User: The target is a DUF1871 domain-containing protein from Bacillota.

Target sequence: MKYNKIEKIINDWDPINLFPYSPPDEYRTEIEKIYNSCDKVCDKEALGRLIYKVFVDEFGDDVFKFNVNKCVEIAGLILSEDTL

Starting nanobody, numbered sequentially along the chain: QVQLVESGGGLVQAGGSLRLSCAVSGRTYRSDDYGWFRQAPGKEREFVATISGRRGDTLYADSVKGRFTISRDTAKNMVFLQMNSLKIEDTALYYCAVAKVIYRPLYFGPDEADYWGQGTQVTVSS

Here is the predicted structure of the unmutated complex.
């Protein structure tokens, strides 16, 4: 799982609507937590739960409005290979 | 459902120092921003200092720059205001406040605060 893939998918998603007002690296802390916690092999469901926990722990569920199912969808995008 | 409890206020002579503390509890997050505000009798509540949660950036009102320092102990969930070289015009009720991060990357004013403490009185005498 590559750092730059996580970065691209998370930044494009922008789940807190921080852009364009925030610096382009504003999600760096969340991306690093995701990368470091699933740096090795991580299935879609586990990565989805990790993404959910990372954002809720940071922002709270009154700011982070997405559910675990959406985070599993995002995990699928992160884990997908361009050729497959 | 954040609770803020200020302490450390009191009576101090001009030129003296005080350190205000704010104990923060409840549903708090690393992204929360904190600030100190003050209200003198007959005046509107005014910005004193803020510290951003995510980046640790600080901002100060021009009237307190170089004299006041905002800081944070994230492990104890505390916010502090060190006030040096106090002046009579610093006399006010001082409030701790928290703002949740919503589309605001740097700092907040009083209109953006989500929760307030009850305040601690600082009185500076000549």
């Amino acid at each position: 799982m590559k750092y730059n893939k996580i970065e691209k998918i998370i930044n494009d998603w922008d789940p807190i609507n921080l852009f364009p007002y925030s610096p382009p690296d504003e999600y760096r802390t969340e991306i690093e937590k995701i990368y470091n916690s699933c740096d090795k092999v991580c299935d879609k469901e586990a990565l989805g739960r990790l993404i959910y926990k990372v954002f809720v722990d940071e922002f709270g569920d009154d700011v982070f409005k997405f559910n675990v199912n959406k985070c599993v969808e995002i995990a699928g995008l992160i884990l997908s290979e361009d050729t497959l | 459902q954040v609770q803020l409890v200020e302490s450390g206020g009191g009576l101090v002579q001009a030129g003296g120092s005080l350190r205000l503390s704010c104990a923060v509890s409840g549903r708090t997050y690393r992204s929360d921003d904190y600030g100190w505000f003050r209200q003198a009798p007959g005046k509107e509540r005014e910005f004193v200092a803020t510290i951003s949660g995510r980046r640790g950036d600080t901002l100060y009102a021009d009237s307190v720059k170089g004299r006041f320092t905002i800081s944070r102990d994230t492990a104890k969930n505390m916010v502090f205001l060190q006030m040096n070289s106090l002046k009579i015009e610093d006399t006010a009720l001082y409030y701790c406040a928290v703002a949740k991060v919503i589309y605001r990357p740097l700092y907040f004013g009083p209109d953006e605060a989500d929760y307030w403490g009850q305040g601690t009185q600082v009185t500076v005498s000549s």

Model: All structures and outcomes here are model-based predictions, untested by experiment.

User: Is the nanobody's R55Y variant expected to keep, gain or lose binding?

Model: R55Y is expected to lose binding. Arg55, in the binder's CDR2, rests against target Pro23 and forms a salt bridge with target Glu26. Tyrosine lacks the positive charge for that pairing, which may explain the loss, though the variant has no reliable bound structure. The starting design remains the running best.

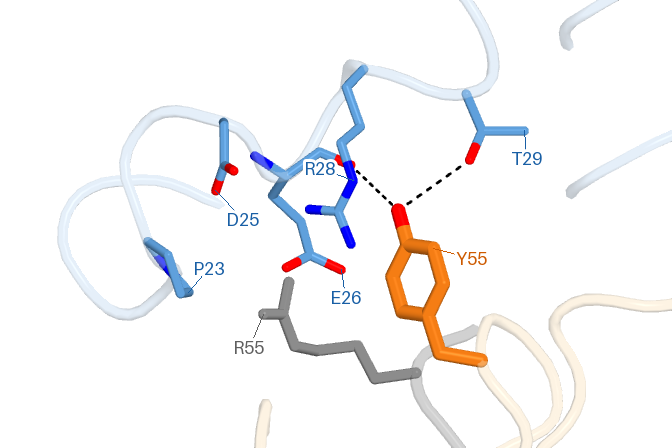
R55Y, with the old side chain in gray, the new one in orange, and target residues including Pro23, Asp25 and Glu26 in blue. These views use one predicted model apiece and draw its polar contacts as dashes; only those that persist from model to model count as bonds in the text.

User: Up, down or flat: how do Y29T and S31A together affect predicted binding?

Model: Down. In CDR1, Tyr29 lies against target Glu58, Phe59 and Gly60, while binder Ser31 touches the first two and hydrogen-bonds to the Glu58 backbone. Both substitutions shrink side chains on this patch, but the variant cannot be placed with confidence, and this round does not separate their effects.

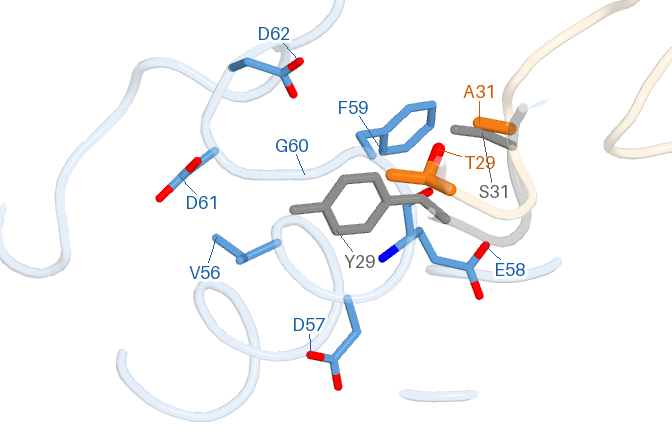
Y29T and S31A beside the target stretch from Val56 to Asp62.

User: Would a variant with S31F, I102W and Y103S bind better or worse than the running best?

Model: Worse, by prediction. A large ring replaces binder Ser31 beside target Glu58 and Phe59. In CDR3, Ile102, which only grazes target Val63, grows bulkier, and Tyr103 loses the ring that meets target Asn17. Crowding and lost contact are both plausible, but there is no dependable structure to decide between them.

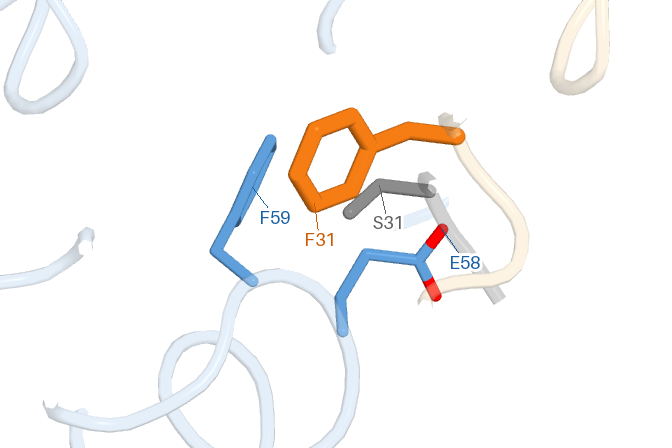
S31F beside target Glu58 and Phe59.

User: Is the Y29K variant predicted to be the better binder?

Model: No, it is predicted to be worse. Binder Tyr29 offers a broad ring to target Glu58, Phe59 and Gly60. Lysine's placement is uncertain, but the result suggests that a flexible, charged chain is a poor replacement for that surface, even near a glutamate.

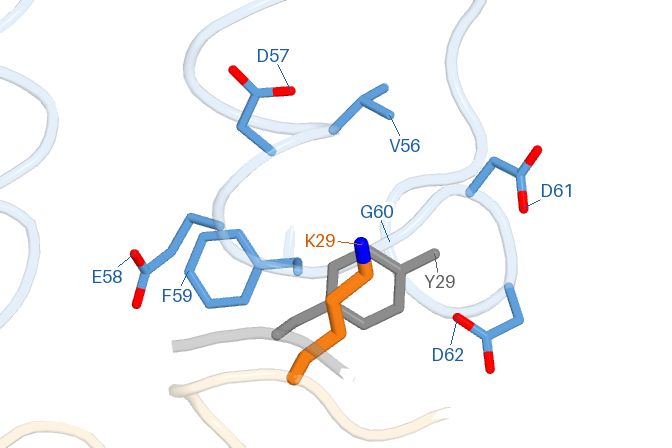
Y29K with target residues including Glu58, Phe59 and Gly60.

User: Compare V101P with the running best: which is modelled to bind more tightly?

Model: The running best. Binder Val101 only brushes target Ile16, Leu18 and Val63, so its contacts explain little. Proline restricts the backbone and might distort CDR3, although the variant yields no trustworthy complex to confirm this.

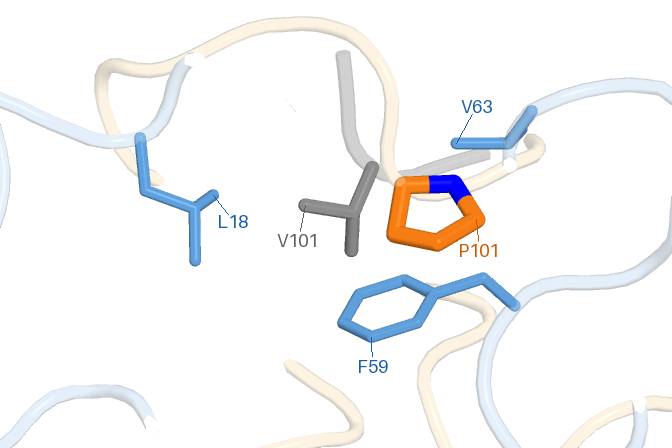
V101P near target Leu18, Phe59 and Val63.

User: Should R27H, S31H and P105I together keep, gain or lose binding?

Model: They are predicted to lose binding. Binder Arg27 forms a salt bridge with target Asp61 that a mostly neutral histidine would struggle to replace. Binder Ser31 again gives way to a ring, and Pro105, which has no stable target contact, may help shape CDR3. The variant's binding arrangement is unresolved, and any of the three could contribute.

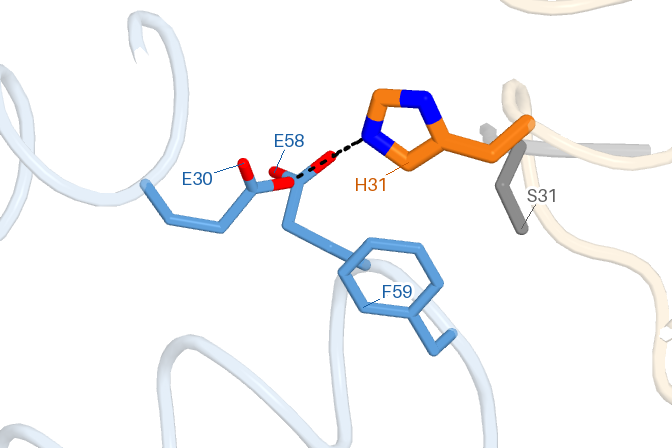
S31H near target Glu30, Glu58 and Phe59.

User: Does R104F send predicted binding up or down, or leave it flat?

Model: Up. Binder Arg104 has no steady partner on the target, whereas Phe104 settles against target Tyr21 and Pro23. Aromatic rings pack well with tyrosine and proline, which probably outweighs the loss of binder Tyr103's contact with target Asn17. R104F is carried into the running best.

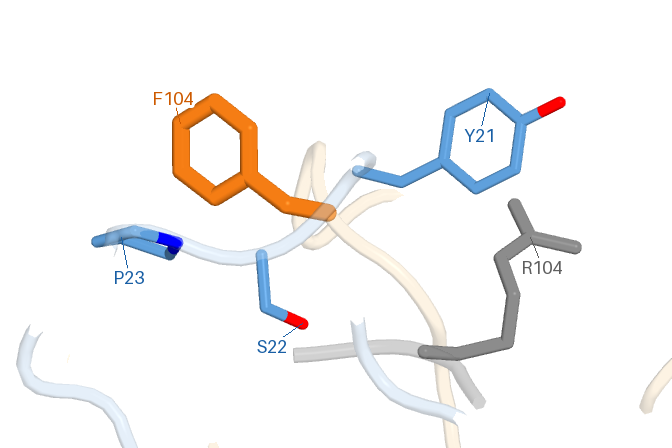
R104F beside target Tyr21, Ser22 and Pro23, with the old binder laid onto the new pose.

User: Would the V101R variant bind the target better or worse than the running best?

Model: Worse, in the predictions. Binder Val101 now rests on target Val63, and arginine gives that up without finding a lasting contact. Binder Ile102 picks up target Leu18 and Phe59, apparently too little to compensate. Valine stays.

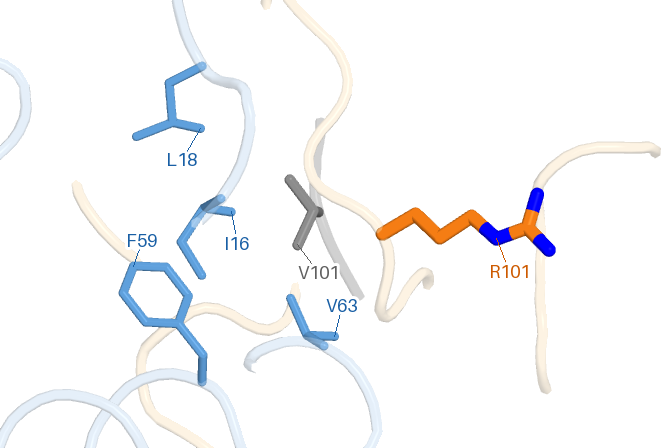
V101R among target Ile16, Leu18, Phe59 and Val63.

User: Is a variant with D32N, R55H and I102P predicted to be the better binder?

Model: Yes, it is predicted to be better. Binder Arg55 has salt bridges with target Asp25 and Glu26 at this stage; His55 instead lies against Glu26 and hydrogen-bonds to it. Binder Ile102 has no persistent contact, but Pro102 meets target Phe59, a favorable ring-to-ring pairing. Binder residue 32 does not consistently touch the target in either form.

Elsewhere, binder Lys100 gains a salt bridge with target Asp62, and binder Phe104 reaches target Glu26. CDR3 may be better seated, but no single substitution can take the credit. All three are carried forward.

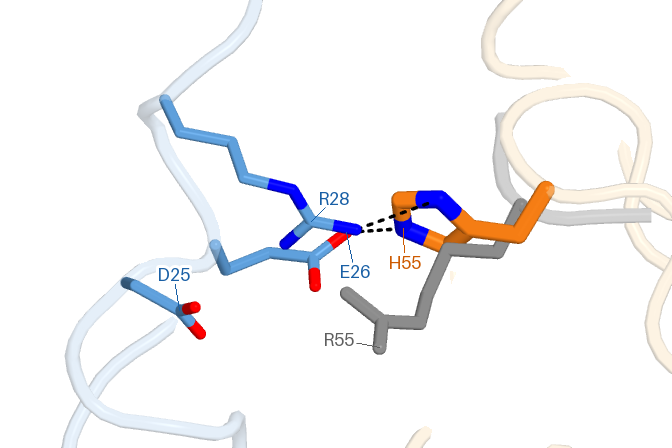
R55H beside target Asp25, Glu26 and Arg28.

User: Compare this new running best with its V101R variant: which is expected to bind more tightly?

Model: The V101R variant. This time binder Arg101 keeps valine's contact with target Val63 and adds a hydrogen bond to the backbone of target Asn17. The same substitution was unfavorable before, so its value depends on the surrounding sequence. Neighboring Pro102 may orient it, though that change arrived with two others. Arg101 joins the running best.

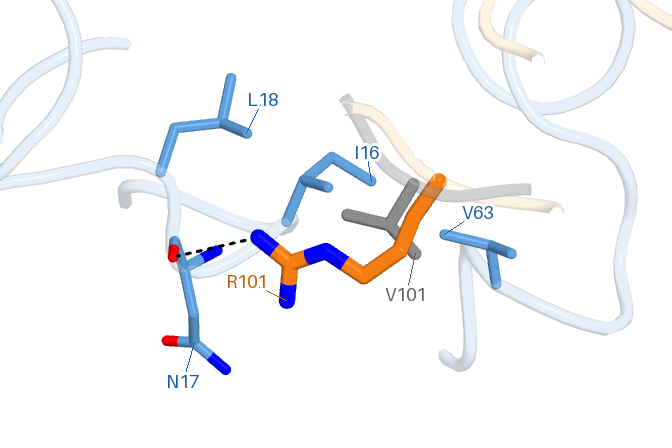
V101R with target Ile16, Asn17, Leu18 and Val63.

User: Are R101Q and P102L together expected to keep, gain or lose binding?

Model: They are expected to lose binding. Binder Gln101 touches target Ile16, Leu18 and Val63 but lacks arginine's hydrogen bond to Asn17, and binder Leu102 does not hold proline's contact with target Phe59. Binder Phe104 also leaves target Ser22 and Pro23, and binder Ser31 stops packing against target Glu58.

There are gains: binder Arg30 makes a backbone hydrogen bond with target Glu58, while binder Lys100 and Tyr103 pack against target Asp62 and Ile16, respectively. These seem not to repay the losses, and neither substitution is kept.

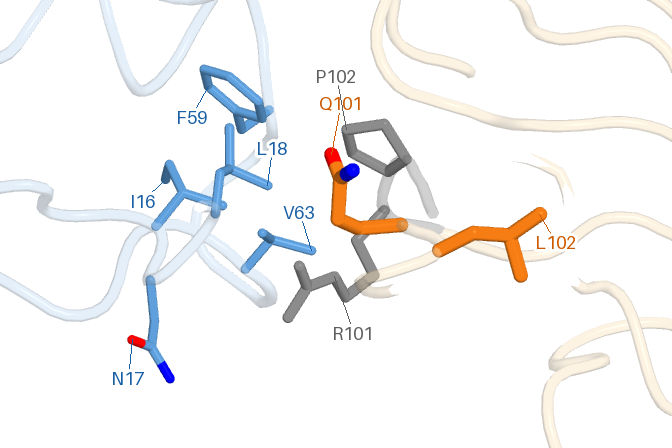
R101Q and P102L with target Ile16, Asn17, Leu18, Phe59 and Val63.

User: Up, down or flat: what does A113V do to predicted binding?

Model: Down, by a lot. Ala113, in CDR3, makes no consistent target contact, and the variant has no convincing bound position, so contacts do not explain the drop. A branched side chain might disturb the loop's own fold.

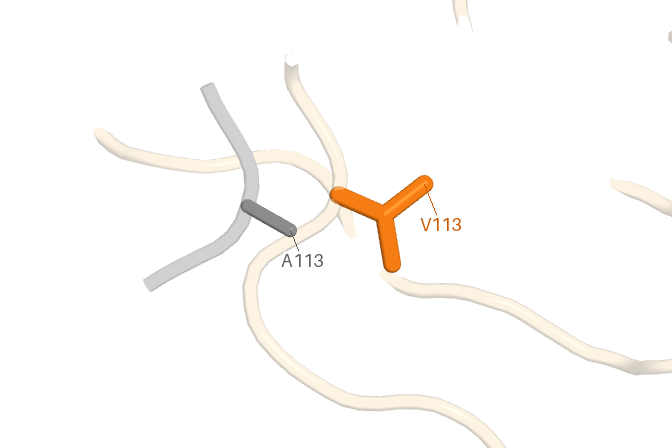
A113V, with no target residue close enough to be drawn.

User: Would S31M bind better or worse than the running best?

Model: Far worse, by prediction. Binder Ser31 sits against target Glu58 and Phe59, close enough to hydrogen-bond to the Glu58 backbone. Methionine may simply be too long for that space, although its placement is uncertain.

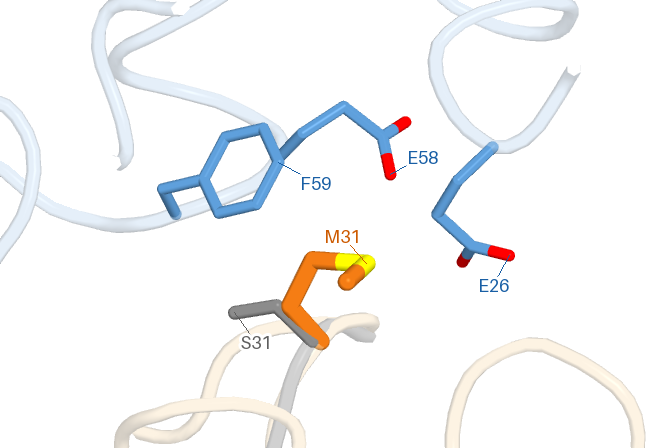
S31M near target Glu26, Glu58 and Phe59.

User: Is S31Y predicted to be the better binder?

Model: No, it is predicted to be far worse. Tyrosine has a hydroxyl, as binder Ser31 does, but carries it at the end of a large ring. No reliable complex emerges, consistent with limited room beside target Glu58 and Phe59.

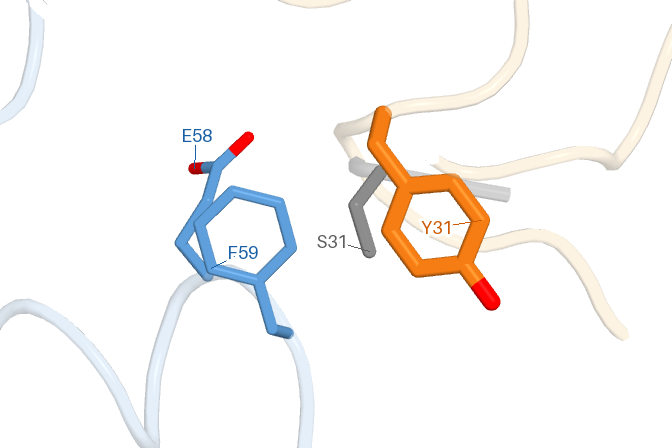
S31Y beside target Glu58 and Phe59.

User: Which is modelled to bind more tightly, the running best or a variant with S31Y, P102M and F104Y?

Model: The running best, by a wide margin. Its Pro102 meets target Phe59, and its Phe104 spans target Leu18, Tyr21, Ser22, Pro23 and Glu26. The variant alters both and cannot be positioned reliably. Since S31Y alone causes a large predicted loss, this round says little about the other two substitutions.

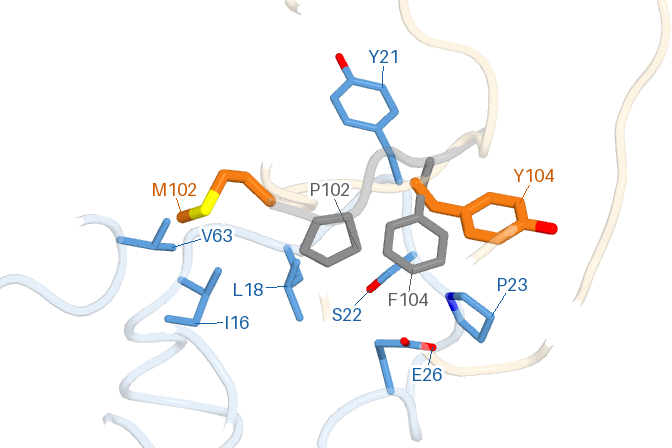
F104Y and P102M near target residues including Leu18, Tyr21, Pro23 and Val63, with the variant laid onto the earlier design's pose.

User: Should S31A with F108M keep, gain or lose binding?

Model: The pair is predicted to gain binding. Like serine, binder Ala31 nestles against target Glu58 and Phe59, and it hydrogen-bonds to Glu58 backbone to backbone, which needs no hydroxyl. Binder residue 108 has no stable target contact as either phenylalanine or methionine.

The contacts do not reveal which substitution helps, and both are carried forward. Alanine's fit here hints that Y29T was the trouble in the second round, though the rest of the binder has since changed.

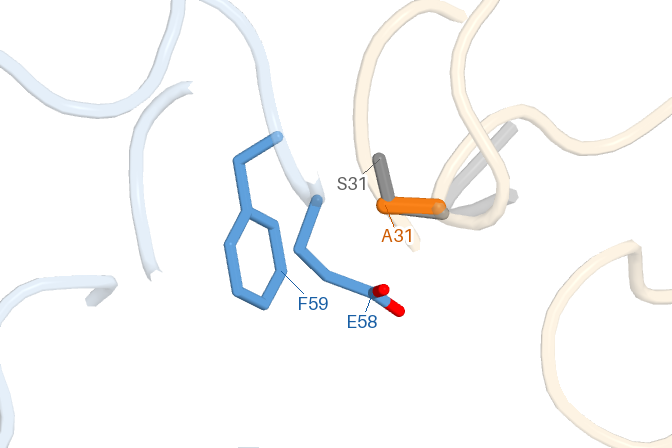
S31A beside target Glu58 and Phe59.

User: Is predicted binding up, down or flat with A31N?

Model: Sharply down. Binder Ala31 lies where its backbone meets that of target Glu58. The asparagine variant has no dependable bound structure, but the result suggests that even a moderately larger side chain obstructs this close approach, whatever hydrogen bonds it could offer.

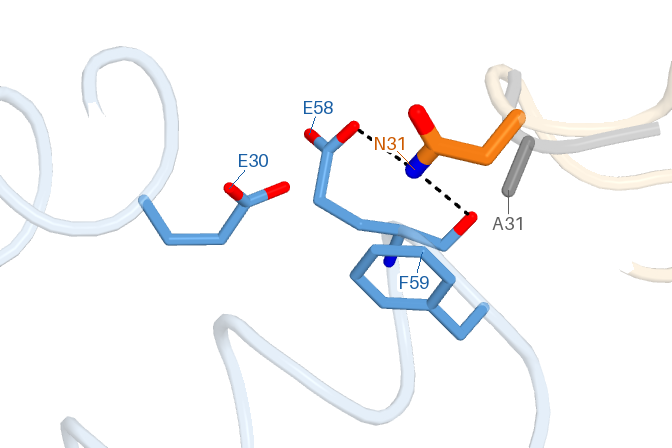
A31N near target Glu30, Glu58 and Phe59.

User: Would R101K with F104P bind better or worse than the running best?

Model: Far worse, according to the predictions. Binder Arg101 now hydrogen-bonds to the backbone of target Ile16 and touches target Val63; lysine preserves both interactions and also packs against Ile16. Binder Pro104 retains target Leu18, Tyr21 and Ser22 but loses phenylalanine's reach to Pro23 and Glu26. That smaller footprint makes F104P the likelier cause, although neither substitution is tried alone.

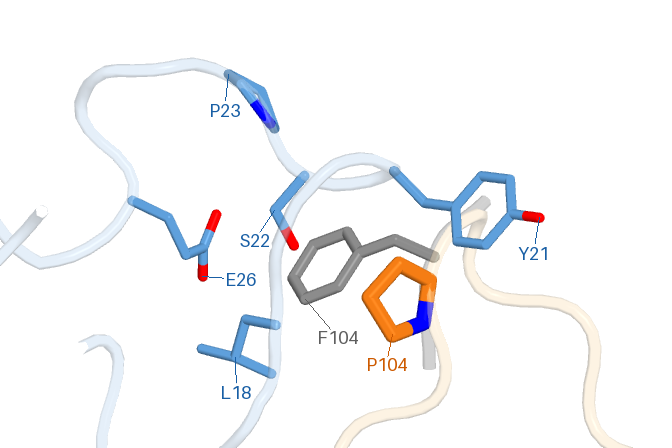
F104P with target Leu18, Tyr21, Ser22, Pro23 and Glu26.

User: Which design comes out best overall?

Model: The one carrying S31A, D32N, R55H, V101R, I102P, R104F and F108M. It is predicted to bind far better than the starting nanobody, with a confidently modelled interface.

Final sequence: QVQLVESGGGLVQAGGSLRLSCAVSGRTYRANDYGWFRQAPGKEREFVATISGRHGDTLYADSVKGRFTISRDTAKNMVFLQMNSLKIEDTALYYCAVAKRPYFPLYMGPDEADYWGQGTQVTVSS

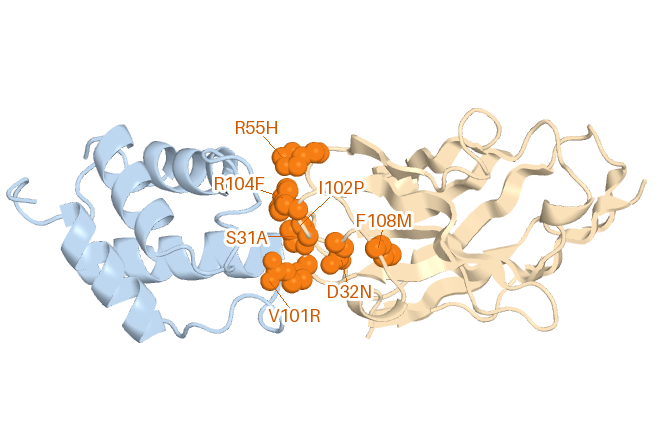
The whole final complex, with the target in pale blue, the binder in pale orange and the side chains that differ from the start as orange spheres.

User: What does this target want from a binder?

Model: The predictions favor a close fit around target Glu58 and Phe59, with the binder supplying an aromatic Tyr29, a small alanine or serine at position 31, and Pro102 against the target's Phe59 ring. They also favor a broad ring at binder position 104, where phenylalanine covers the target patch around Tyr21 and Pro23.

Positive and polar binder side chains meet the target's acidic residues: Arg30 pairs with Glu58, Arg54 with Glu26, Glu30 and Glu58, and Lys100 with Asp62, while His55 hydrogen-bonds to Glu26. The first three are never substituted, so their importance is inferred from contacts alone. Arginine at binder position 101 is favored only in the setting where it reaches both the target backbone and Val63.

The predictions argue against larger side chains at binder position 31, lysine at 29, tyrosine at 55, proline at 101 and probably at 104, and valine at 113, even though Ala113 has no steady contact with the target.